Engineer: The target is a fimbrial-type adhesion domain-containing protein from the Burkholderia cepacia complex: MNVYATLSDVANQANEGTILSALPGSTSRGIGLQIYRQGSETPLHFGPDSAVKGNKNQWLAGTVTDASLSIPLVARYVKTAETFTPGSLDAGATFTFSYQ

The starting antibody Fv, numbered sequentially along each chain, is: VH: QVQLQQSDAELVKPGASVKISCKASGYTFTNYEMHWAKQKPEQGLEWIGYIDPGDGETKYNEKFKGKATLTADKSSSTAYMQLNSLTSEDSAVYFCKRFFFDHWGQGTTLTVSS VL: DIQMTQSPASLSVSVGETVTITCRASENIEGALAWYQQKQGKSPQLLVYAADILGDGVPSRFSGSGSGTQYSLKINSLQSEDFGSYYCQHTYTPVKTFGGGTRLEIK

A model of the two together, with the target as the first chain:
Amino acid sequence: MNVYATLSDVANQANEGTILSALPGSTSRGIGLQIYRQGSETPLHFGPDSAVKGNKNQWLAGTVTDASLSIPLVARYVKTAETFTPGSLDAGATFTFSYQ
Amino acid sequence: QVQLQQSDAELVKPGASVKISCKASGYTFTNYEMHWAKQKPEQGLEWIGYIDPGDGETKYNEKFKGKATLTADKSSSTAYMQLNSLTSEDSAVYFCKRFFFDHWGQGTTLTVSS
Amino acid sequence: DIQMTQSPASLSVSVGETVTITCRASENIEGALAWYQQKQGKSPQLLVYAADILGDGVPSRFSGSGSGTQYSLKINSLQSEDFGSYYCQHTYTPVKTFGGGTRLEIK
Repeated sequence: MNVYATLSDVANQANEGTILSALPGSTSRGIGLQIYRQGSETPLHFGPDSAVKGNKNQWLAGTVTDASLSIPLVARYVKTAETFTPGSLDAGATFTFSYQ
Repeated sequence: QVQLQQSDAELVKPGASVKISCKASGYTFTNYEMHWAKQKPEQGLEWIGYIDPGDGETKYNEKFKGKATLTADKSSSTAYMQLNSLTSEDSAVYFCKRFFFDHWGQGTTLTVSS
Repeated sequence: DIQMTQSPASLSVSVGETVTITCRASENIEGALAWYQQKQGKSPQLLVYAADILGDGVPSRFSGSGSGTQYSLKINSLQSEDFGSYYCQHTYTPVKTFGGGTRLEIK
């Protein structure tokens, strides 16, 4: 059984790029977060919160062979502006799985 | 230590096929994408595609669809690139590469000559 | 596919000079850009990833910058070992593309 996933940006459900939006209360500016699958050069692109087959920016998360599926991910900071303000960054993503 | 060892140089005739290998060691082969690039002697680098050895997923540069086929053998930790219907335009050095820690194979020179 | 326009195509400079090489992406790549150095007869080597993070062992005279569609590699106080070819590559989508390259030659 193949498990597909879509990441959705909690702070901005319309975001289909790769940089998570900061949640209210964040104090940093000019910096953001990208999520990668371990071993991949391509940052994950966000999509709508949907389990429909072929949802935008849906990716193959893996195949369930035992009772569990491991999905190793890497978060990386990225500069989003020439001037940045150090501070806190609170951001979130939701996963929506599609079993195909 | 991570190593990517590519197969030896190839001299082939037009119309033939060739299969270039890239043997990985020093890491868990199935955890990282394996990428391939082409470089003609007086030209720059062209990205061909990648394979995820864990699930067999491939992505290709449109220019190389139908020309290149990427495969991987988990049991030997070896990635392969097959090039079909060879012409002189396929004469180049071909590299395999793993991302994160930037490991490149030494290159395989392909010469297509009548 | 995302096109990468790299400039200049070649550059003749002296040791000790400061060099800037630029890449423009045909669309916003959100910082997903790498720079490679290739010396003649050798495999390419990573200089910068994620637009501005130096690869392991890369001298601090190299720096990357940029966002959106515009990116630069800067080499301060050029050394004799820095001559060779330089390539940018976007890593934003699964299908990657290299820039056309910059040949850096000794004057």

Analyst: All structures and binding effects here are predictions, not measurements, and may be mistaken.

Engineer: In the first trial, do heavy-chain Tyr32→Phe and Phe99→Met leave predicted affinity intact?

Analyst: No, predicted affinity drops sharply. Tyr32 in CDR-H1 rests against target Gly39, and Phe99 in CDR-H3 against target Glu41. The variant has no reliable pose, so the lost hydroxyl and lost ring can't be judged separately.

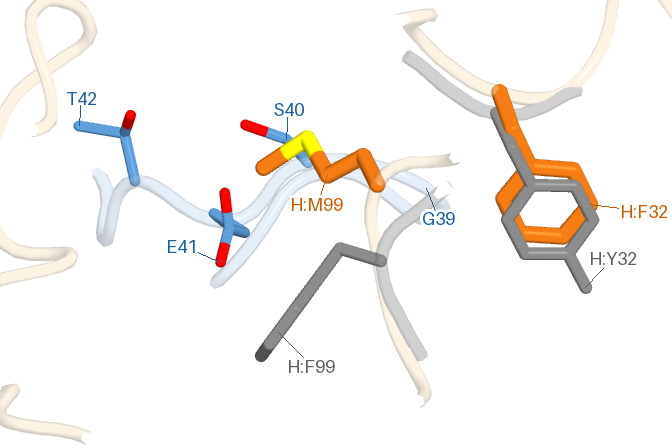
Heavy-chain Tyr32→Phe and Phe99→Met overlaid near target Gly39 and Glu41, with old side chains gray, new ones orange and target residues blue. Throughout, dashed lines are the polar contacts of just the one model drawn; only those that persist from model to model count as bonds in the text.

Engineer: Could light-chain Asp52→Thr boost binding?

Analyst: No, expected binding falls steeply, and the placement becomes uncertain. Asp52 in CDR-L2 only grazes target Lys79, which hardly explains such a loss.

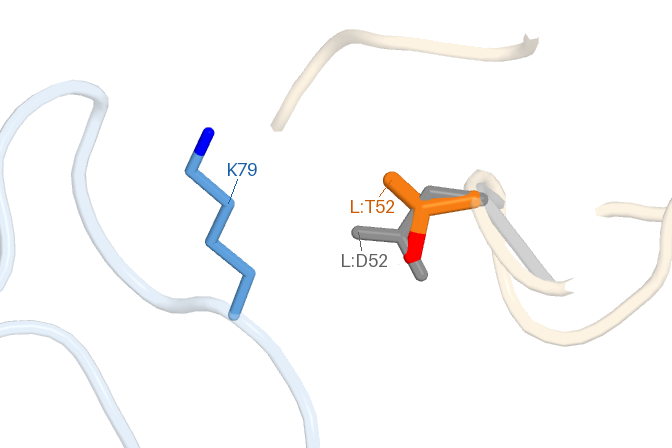
Light-chain Asp52→Thr overlaid near target Lys79.

Engineer: Do heavy-chain Glu33→Leu and light-chain Glu30→Leu strengthen binding?

Analyst: No, predicted binding gets much weaker, with no dependable pose. Heavy-chain Glu33 hydrogen-bonds to target Gly39, Ser40 and Glu41, and light-chain Glu30 to target Thr18 and Gln34. Leucine can't make side-chain hydrogen bonds, which could matter at either site.

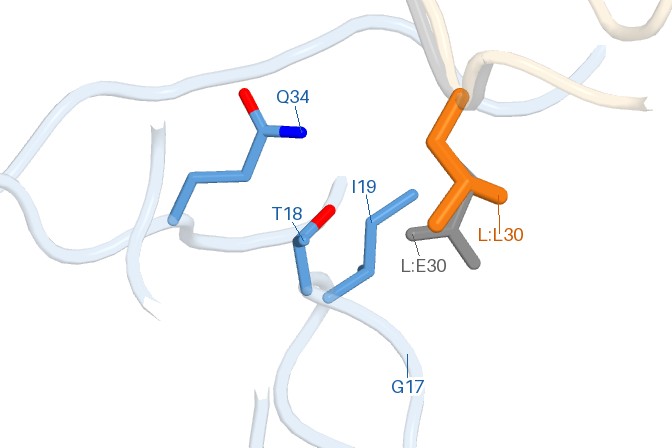
Light-chain Glu30→Leu overlaid near target Thr18, Ile19 and Gln34.

Engineer: Does affinity survive heavy-chain Phe99→Pro with light-chain Ala32→Val?

Analyst: Yes, predicted affinity actually increases greatly. Pro99 still lies against target Glu41, and Val32 in CDR-L1 against target Pro43. Light-chain Thr91 gains hydrogen bonds to target Glu41 and Thr42, though light-chain Pro94 leaves Thr42. Proline may stiffen its loop and valine may fit more snugly. The pair becomes the parent.

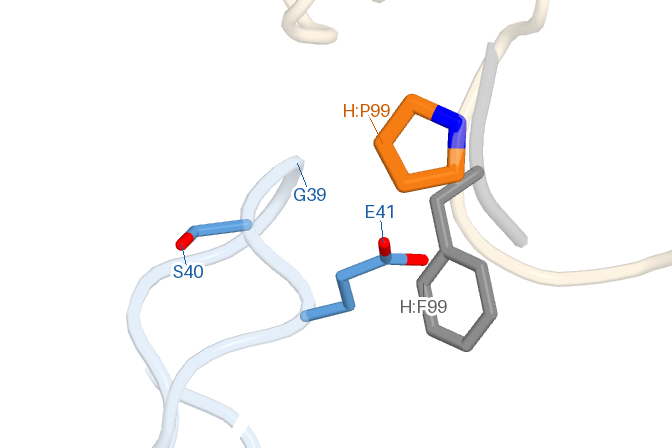
Heavy-chain Phe99→Pro beside target Gly39, Ser40 and Glu41.

Engineer: Could heavy-chain Lys97→Asn and Pro99→Leu improve binding?

Analyst: No, they are predicted to reduce it severely, leaving no trustworthy pose. Asparagine can't reproduce Lys97's salt bridge to target Glu41, and leucine gives up proline's backbone restraint. Either could be responsible.

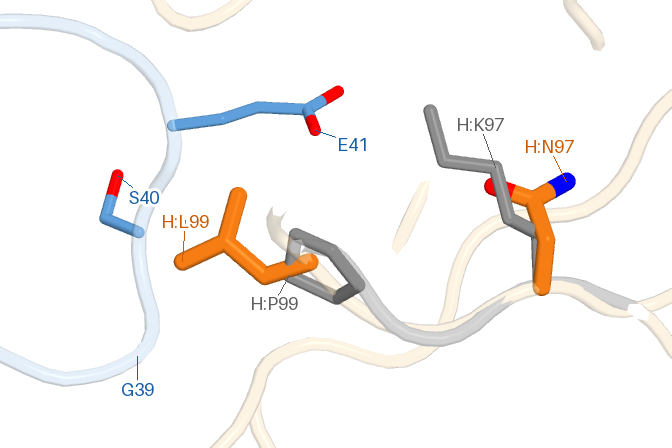
Heavy-chain Lys97→Asn and Pro99→Leu overlaid near target Ser40 and Glu41.

Engineer: Does light-chain Tyr49→Arg tighten binding?

Analyst: No, modelled binding stays about the same, so the parent stands. This framework tyrosine merely brushes target Arg76. Arginine puts a like charge nearby, apparently tolerated at the periphery, while heavy-chain His35 gains contact with target Glu41.

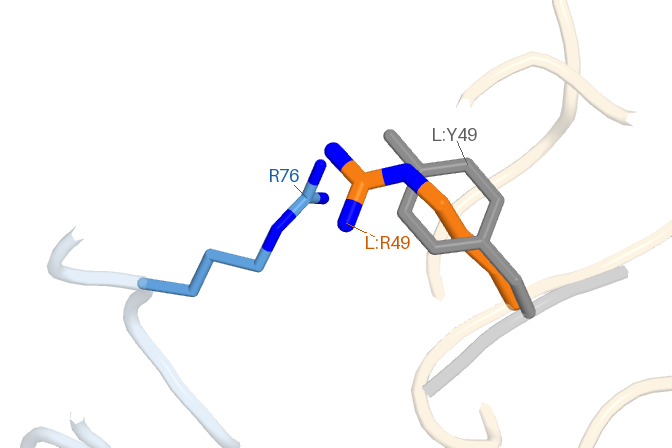
Light-chain Tyr49→Arg beside target Arg76.

Engineer: Does light-chain Val32→Glu preserve affinity?

Analyst: No, computed affinity plunges. Glutamate keeps the contact with target Pro43 and adds hydrogen bonds to target Gln34 and Tyr36. But light-chain Glu30 loses its backbone bond to Gln34, and light-chain Thr91 its bonds to target Glu41 and Thr42. The longer, charged side chain seems to unsettle its neighbors.

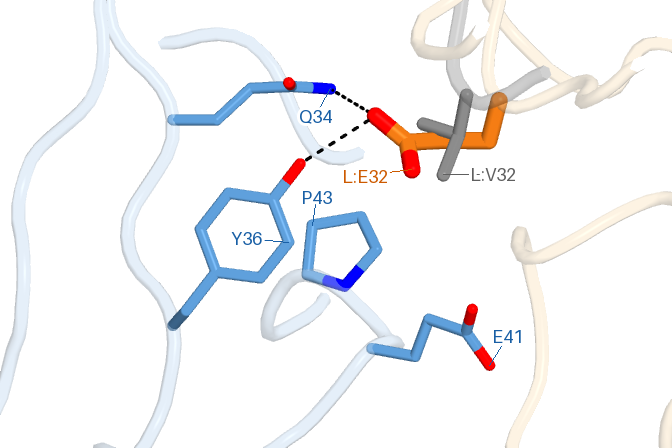
Light-chain Val32→Glu among target Gln34, Tyr36 and Pro43.

Engineer: Might heavy-chain Tyr32→Asp and light-chain Thr91→Asp boost binding?

Analyst: No, expected binding is far poorer, and no pose is convincing. Tyr32 covers target Gly39, while Thr91 in CDR-L3 bonds to target Glu41 and Thr42. Added negative charge near Glu41 could repel it, though the lost ring may also count.

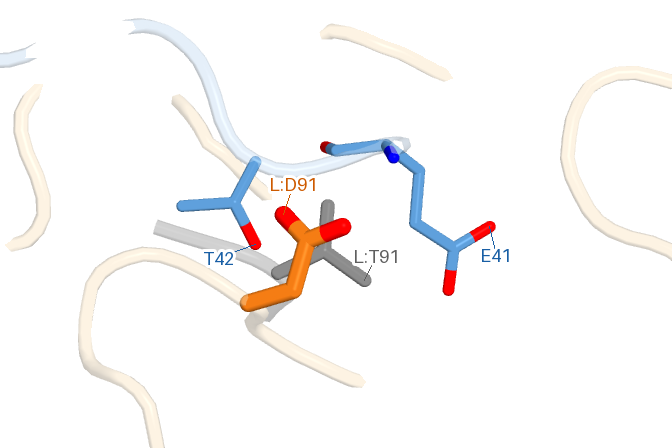
Light-chain Thr91→Asp overlaid near target Glu41 and Thr42.

Engineer: Do heavy-chain Lys97→Thr and light-chain Tyr92→Ser strengthen binding?

Analyst: No, predicted binding weakens greatly. Thr97 loses the salt bridge to target Glu41 and finds no lasting contact. Tyr92 packs against target Thr18 and His45 and bonds to His45 through its backbone, whereas little Ser92 only skims the surface. Both losses plausibly contribute.

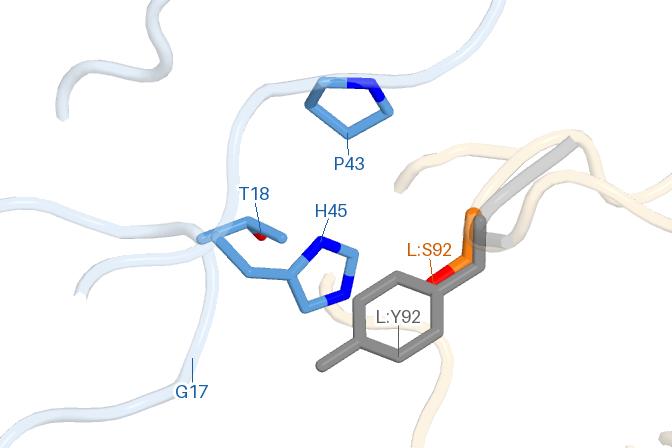
Light-chain Tyr92→Ser near target Thr18, Pro43 and His45.

Engineer: Does light-chain Glu30→Gln leave affinity intact?

Analyst: No, predicted affinity drops sharply. Glutamine retains the hydrogen bonds to target Thr18 and Gln34 and the packing against Ile19, losing only a contact with Gly17. That explains little, so the negative charge itself may matter.

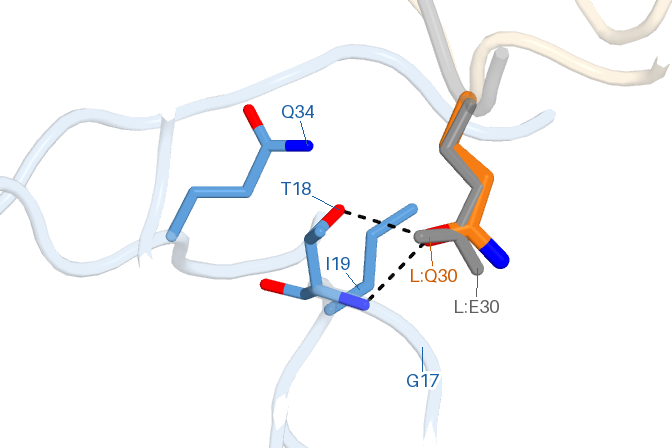
Light-chain Glu30→Gln beside target Gly17, Thr18, Ile19 and Gln34.

Engineer: Could heavy-chain Phe100→Asp and light-chain Lys96→His enhance binding?

Analyst: No, they are predicted to reduce it. Phe100 spans target Gly39, Ser40 and Arg76, but aspartate reaches only Ser40, adding a hydrogen bond there. His96 loses lysine's bond to target Thr42. The new bond apparently can't repay the combined losses.

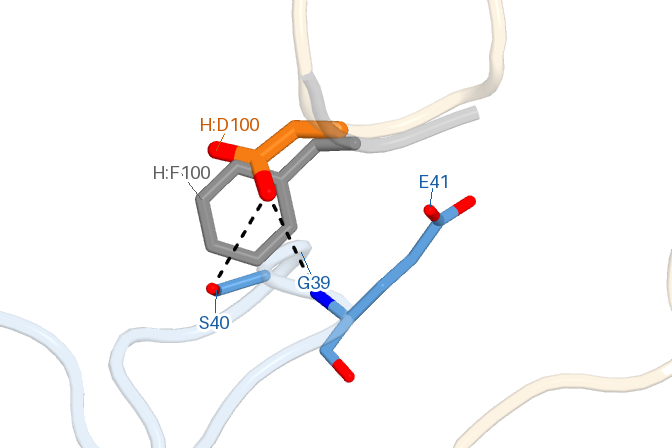
Heavy-chain Phe100→Asp near target Gly39, Ser40 and Glu41, with the parent overlaid on the new pose.

Engineer: Do heavy-chain Pro99→Leu and light-chain Val32→Leu make binding stronger?

Analyst: No, modelled binding gets much weaker, and the pose is unresolved. The parent's compact residues sit against target Glu41 and Pro43 respectively. Leucine may be an awkward shape at either position.

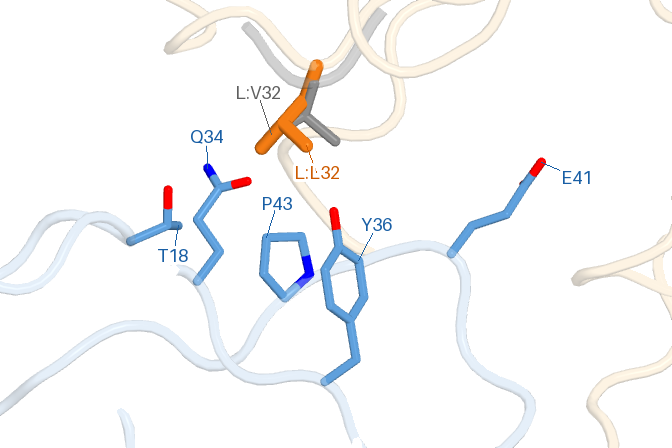
Light-chain Val32→Leu near target Gln34, Tyr36 and Pro43.

Engineer: Does affinity hold with light-chain Tyr92→Met?

Analyst: No, predicted affinity drops. Methionine keeps the packing against target Thr18 and His45 and the backbone bond, so the contacts don't show why. A flat, rigid ring may fit better than a flexible chain.

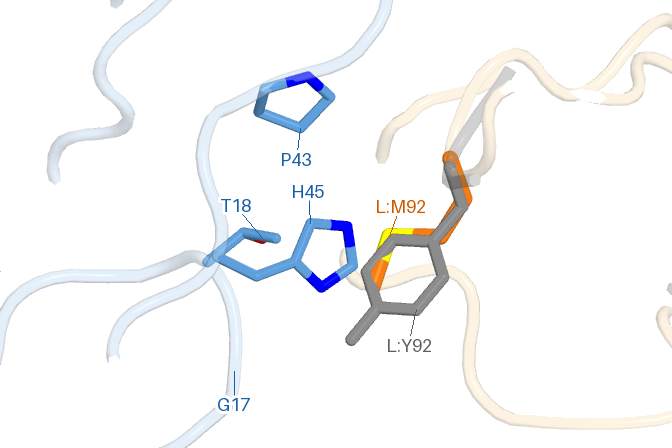
Light-chain Tyr92→Met beside target Thr18 and His45.

Engineer: Could light-chain Ala50→Ile boost binding?

Analyst: Yes, it is predicted to boost binding. Alanine in CDR-L2 makes no lasting contact, while isoleucine reaches Arg76 and Val78 on a target strand, probably burying more nonpolar surface. This becomes the parent.

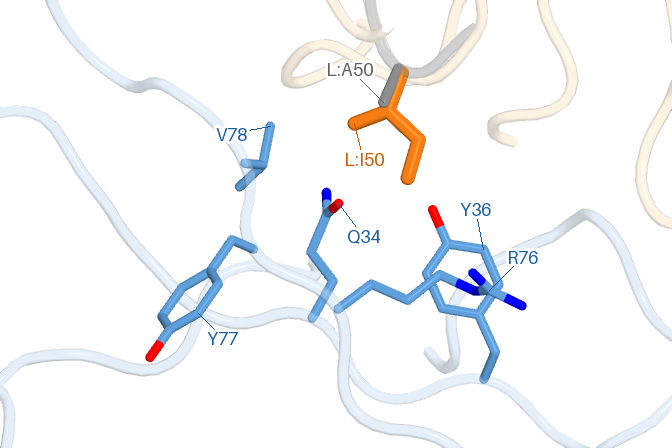
Light-chain Ala50→Ile beside target Arg76 and Val78.

Engineer: On this parent, does light-chain Val32→Glu strengthen binding?

Analyst: No, computed binding is again much weaker. Glutamate adds packing and hydrogen bonds with target Gln34 and Tyr36, but light-chain Thr91 again loses its bonds to target Glu41 and Thr42. The new contacts seem to come at the expense of more valuable ones.

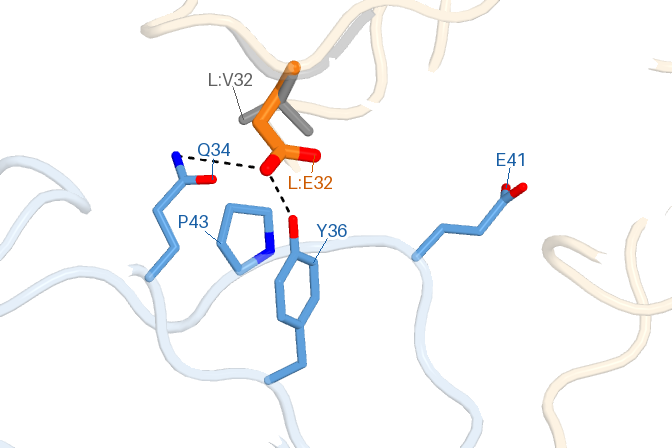
Light-chain Val32→Glu among target Gln34, Tyr36, Glu41 and Pro43.

Engineer: Do heavy-chain Pro99→Phe and light-chain Ile50→Ala leave affinity intact?

Analyst: No, predicted affinity falls steeply. Ala50 gives up target Arg76 and Val78, Phe99 misses target Gly39, and heavy-chain Phe100 loses target Tyr36 and Glu41. The drop exceeds the earlier gain from Ile50, suggesting that proline contributes too.

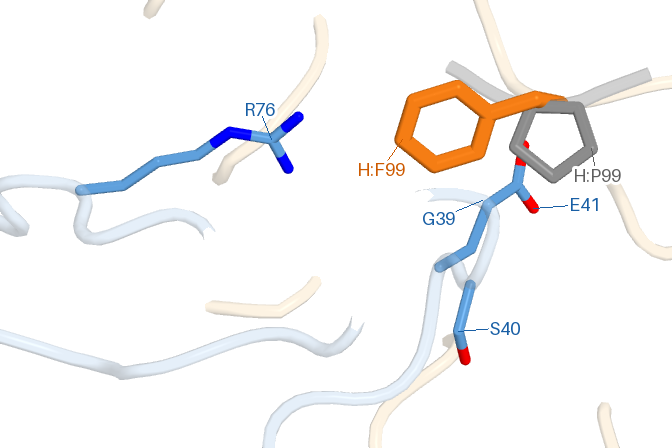
Heavy-chain Pro99→Phe near target Gly39, Ser40 and Glu41.

Engineer: Could light-chain Asp52→Ser improve binding?

Analyst: No, expected binding stays level, and the parent is kept. Aspartate lies against target Lys79, while serine just grazes it. The charge looks dispensable here, leaving threonine's effect on the starting design unexplained.

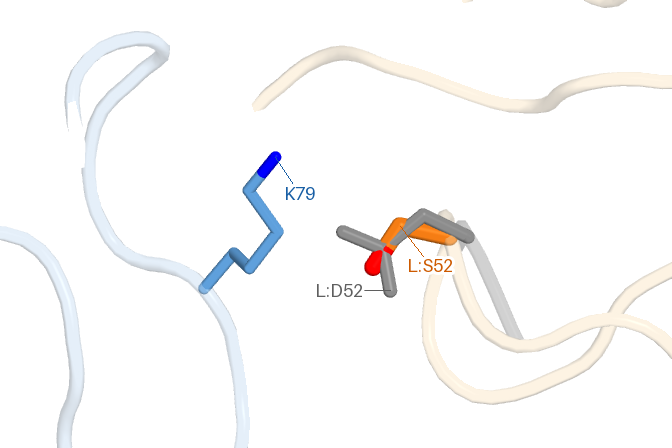
Light-chain Asp52→Ser beside target Lys79.

Engineer: Which design comes out best, and what does this target want?

Analyst: The best carries heavy-chain Phe99→Pro with light-chain Ala32→Val and Ala50→Ile. It has a confidently modelled interface and is predicted to bind far better than the start: VH: QVQLQQSDAELVKPGASVKISCKASGYTFTNYEMHWAKQKPEQGLEWIGYIDPGDGETKYNEKFKGKATLTADKSSSTAYMQLNSLTSEDSAVYFCKRPFFDHWGQGTTLTVSS VL: DIQMTQSPASLSVSVGETVTITCRASENIEGVLAWYQQKQGKSPQLLVYIADILGDGVPSRFSGSGSGTQYSLKINSLQSEDFGSYYCQHTYTPVKTFGGGTRLEIK

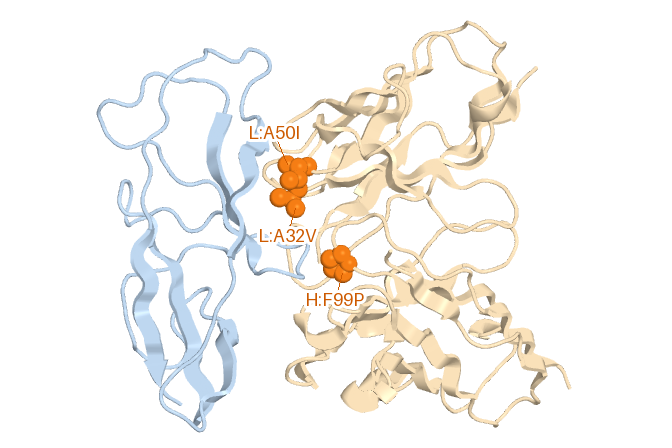
The final complex, with the target pale blue, the binder pale orange and side chains changed from the start as orange spheres.

Analyst: The predictions favor a close fit around the target loop from Gly39 to His45. On the heavy chain, that means positive Lys97 against target Glu41, compact Pro99, aromatic Tyr32 and Phe100, and hydrogen-bonding Glu33, although these were only changed in pairs.

On the light chain, single substitutions support acidic Glu30 at target Thr18, nonpolar Val32 at target Pro43, aromatic Tyr92 at target His45, and the larger hydrophobic Ile50 against target Arg76 and Val78. Thr91 and Lys96 supply hydrogen bonds to the central loop, while positions 49 and 52 allow some variation.

The predictions discourage glutamate at light-chain 32, neutralizing light-chain Glu30, and replacing the aromatic rings at heavy-chain 32 and 100 or light-chain 92. They also caution against adding hydrogen bonds that displace those already holding the target loop.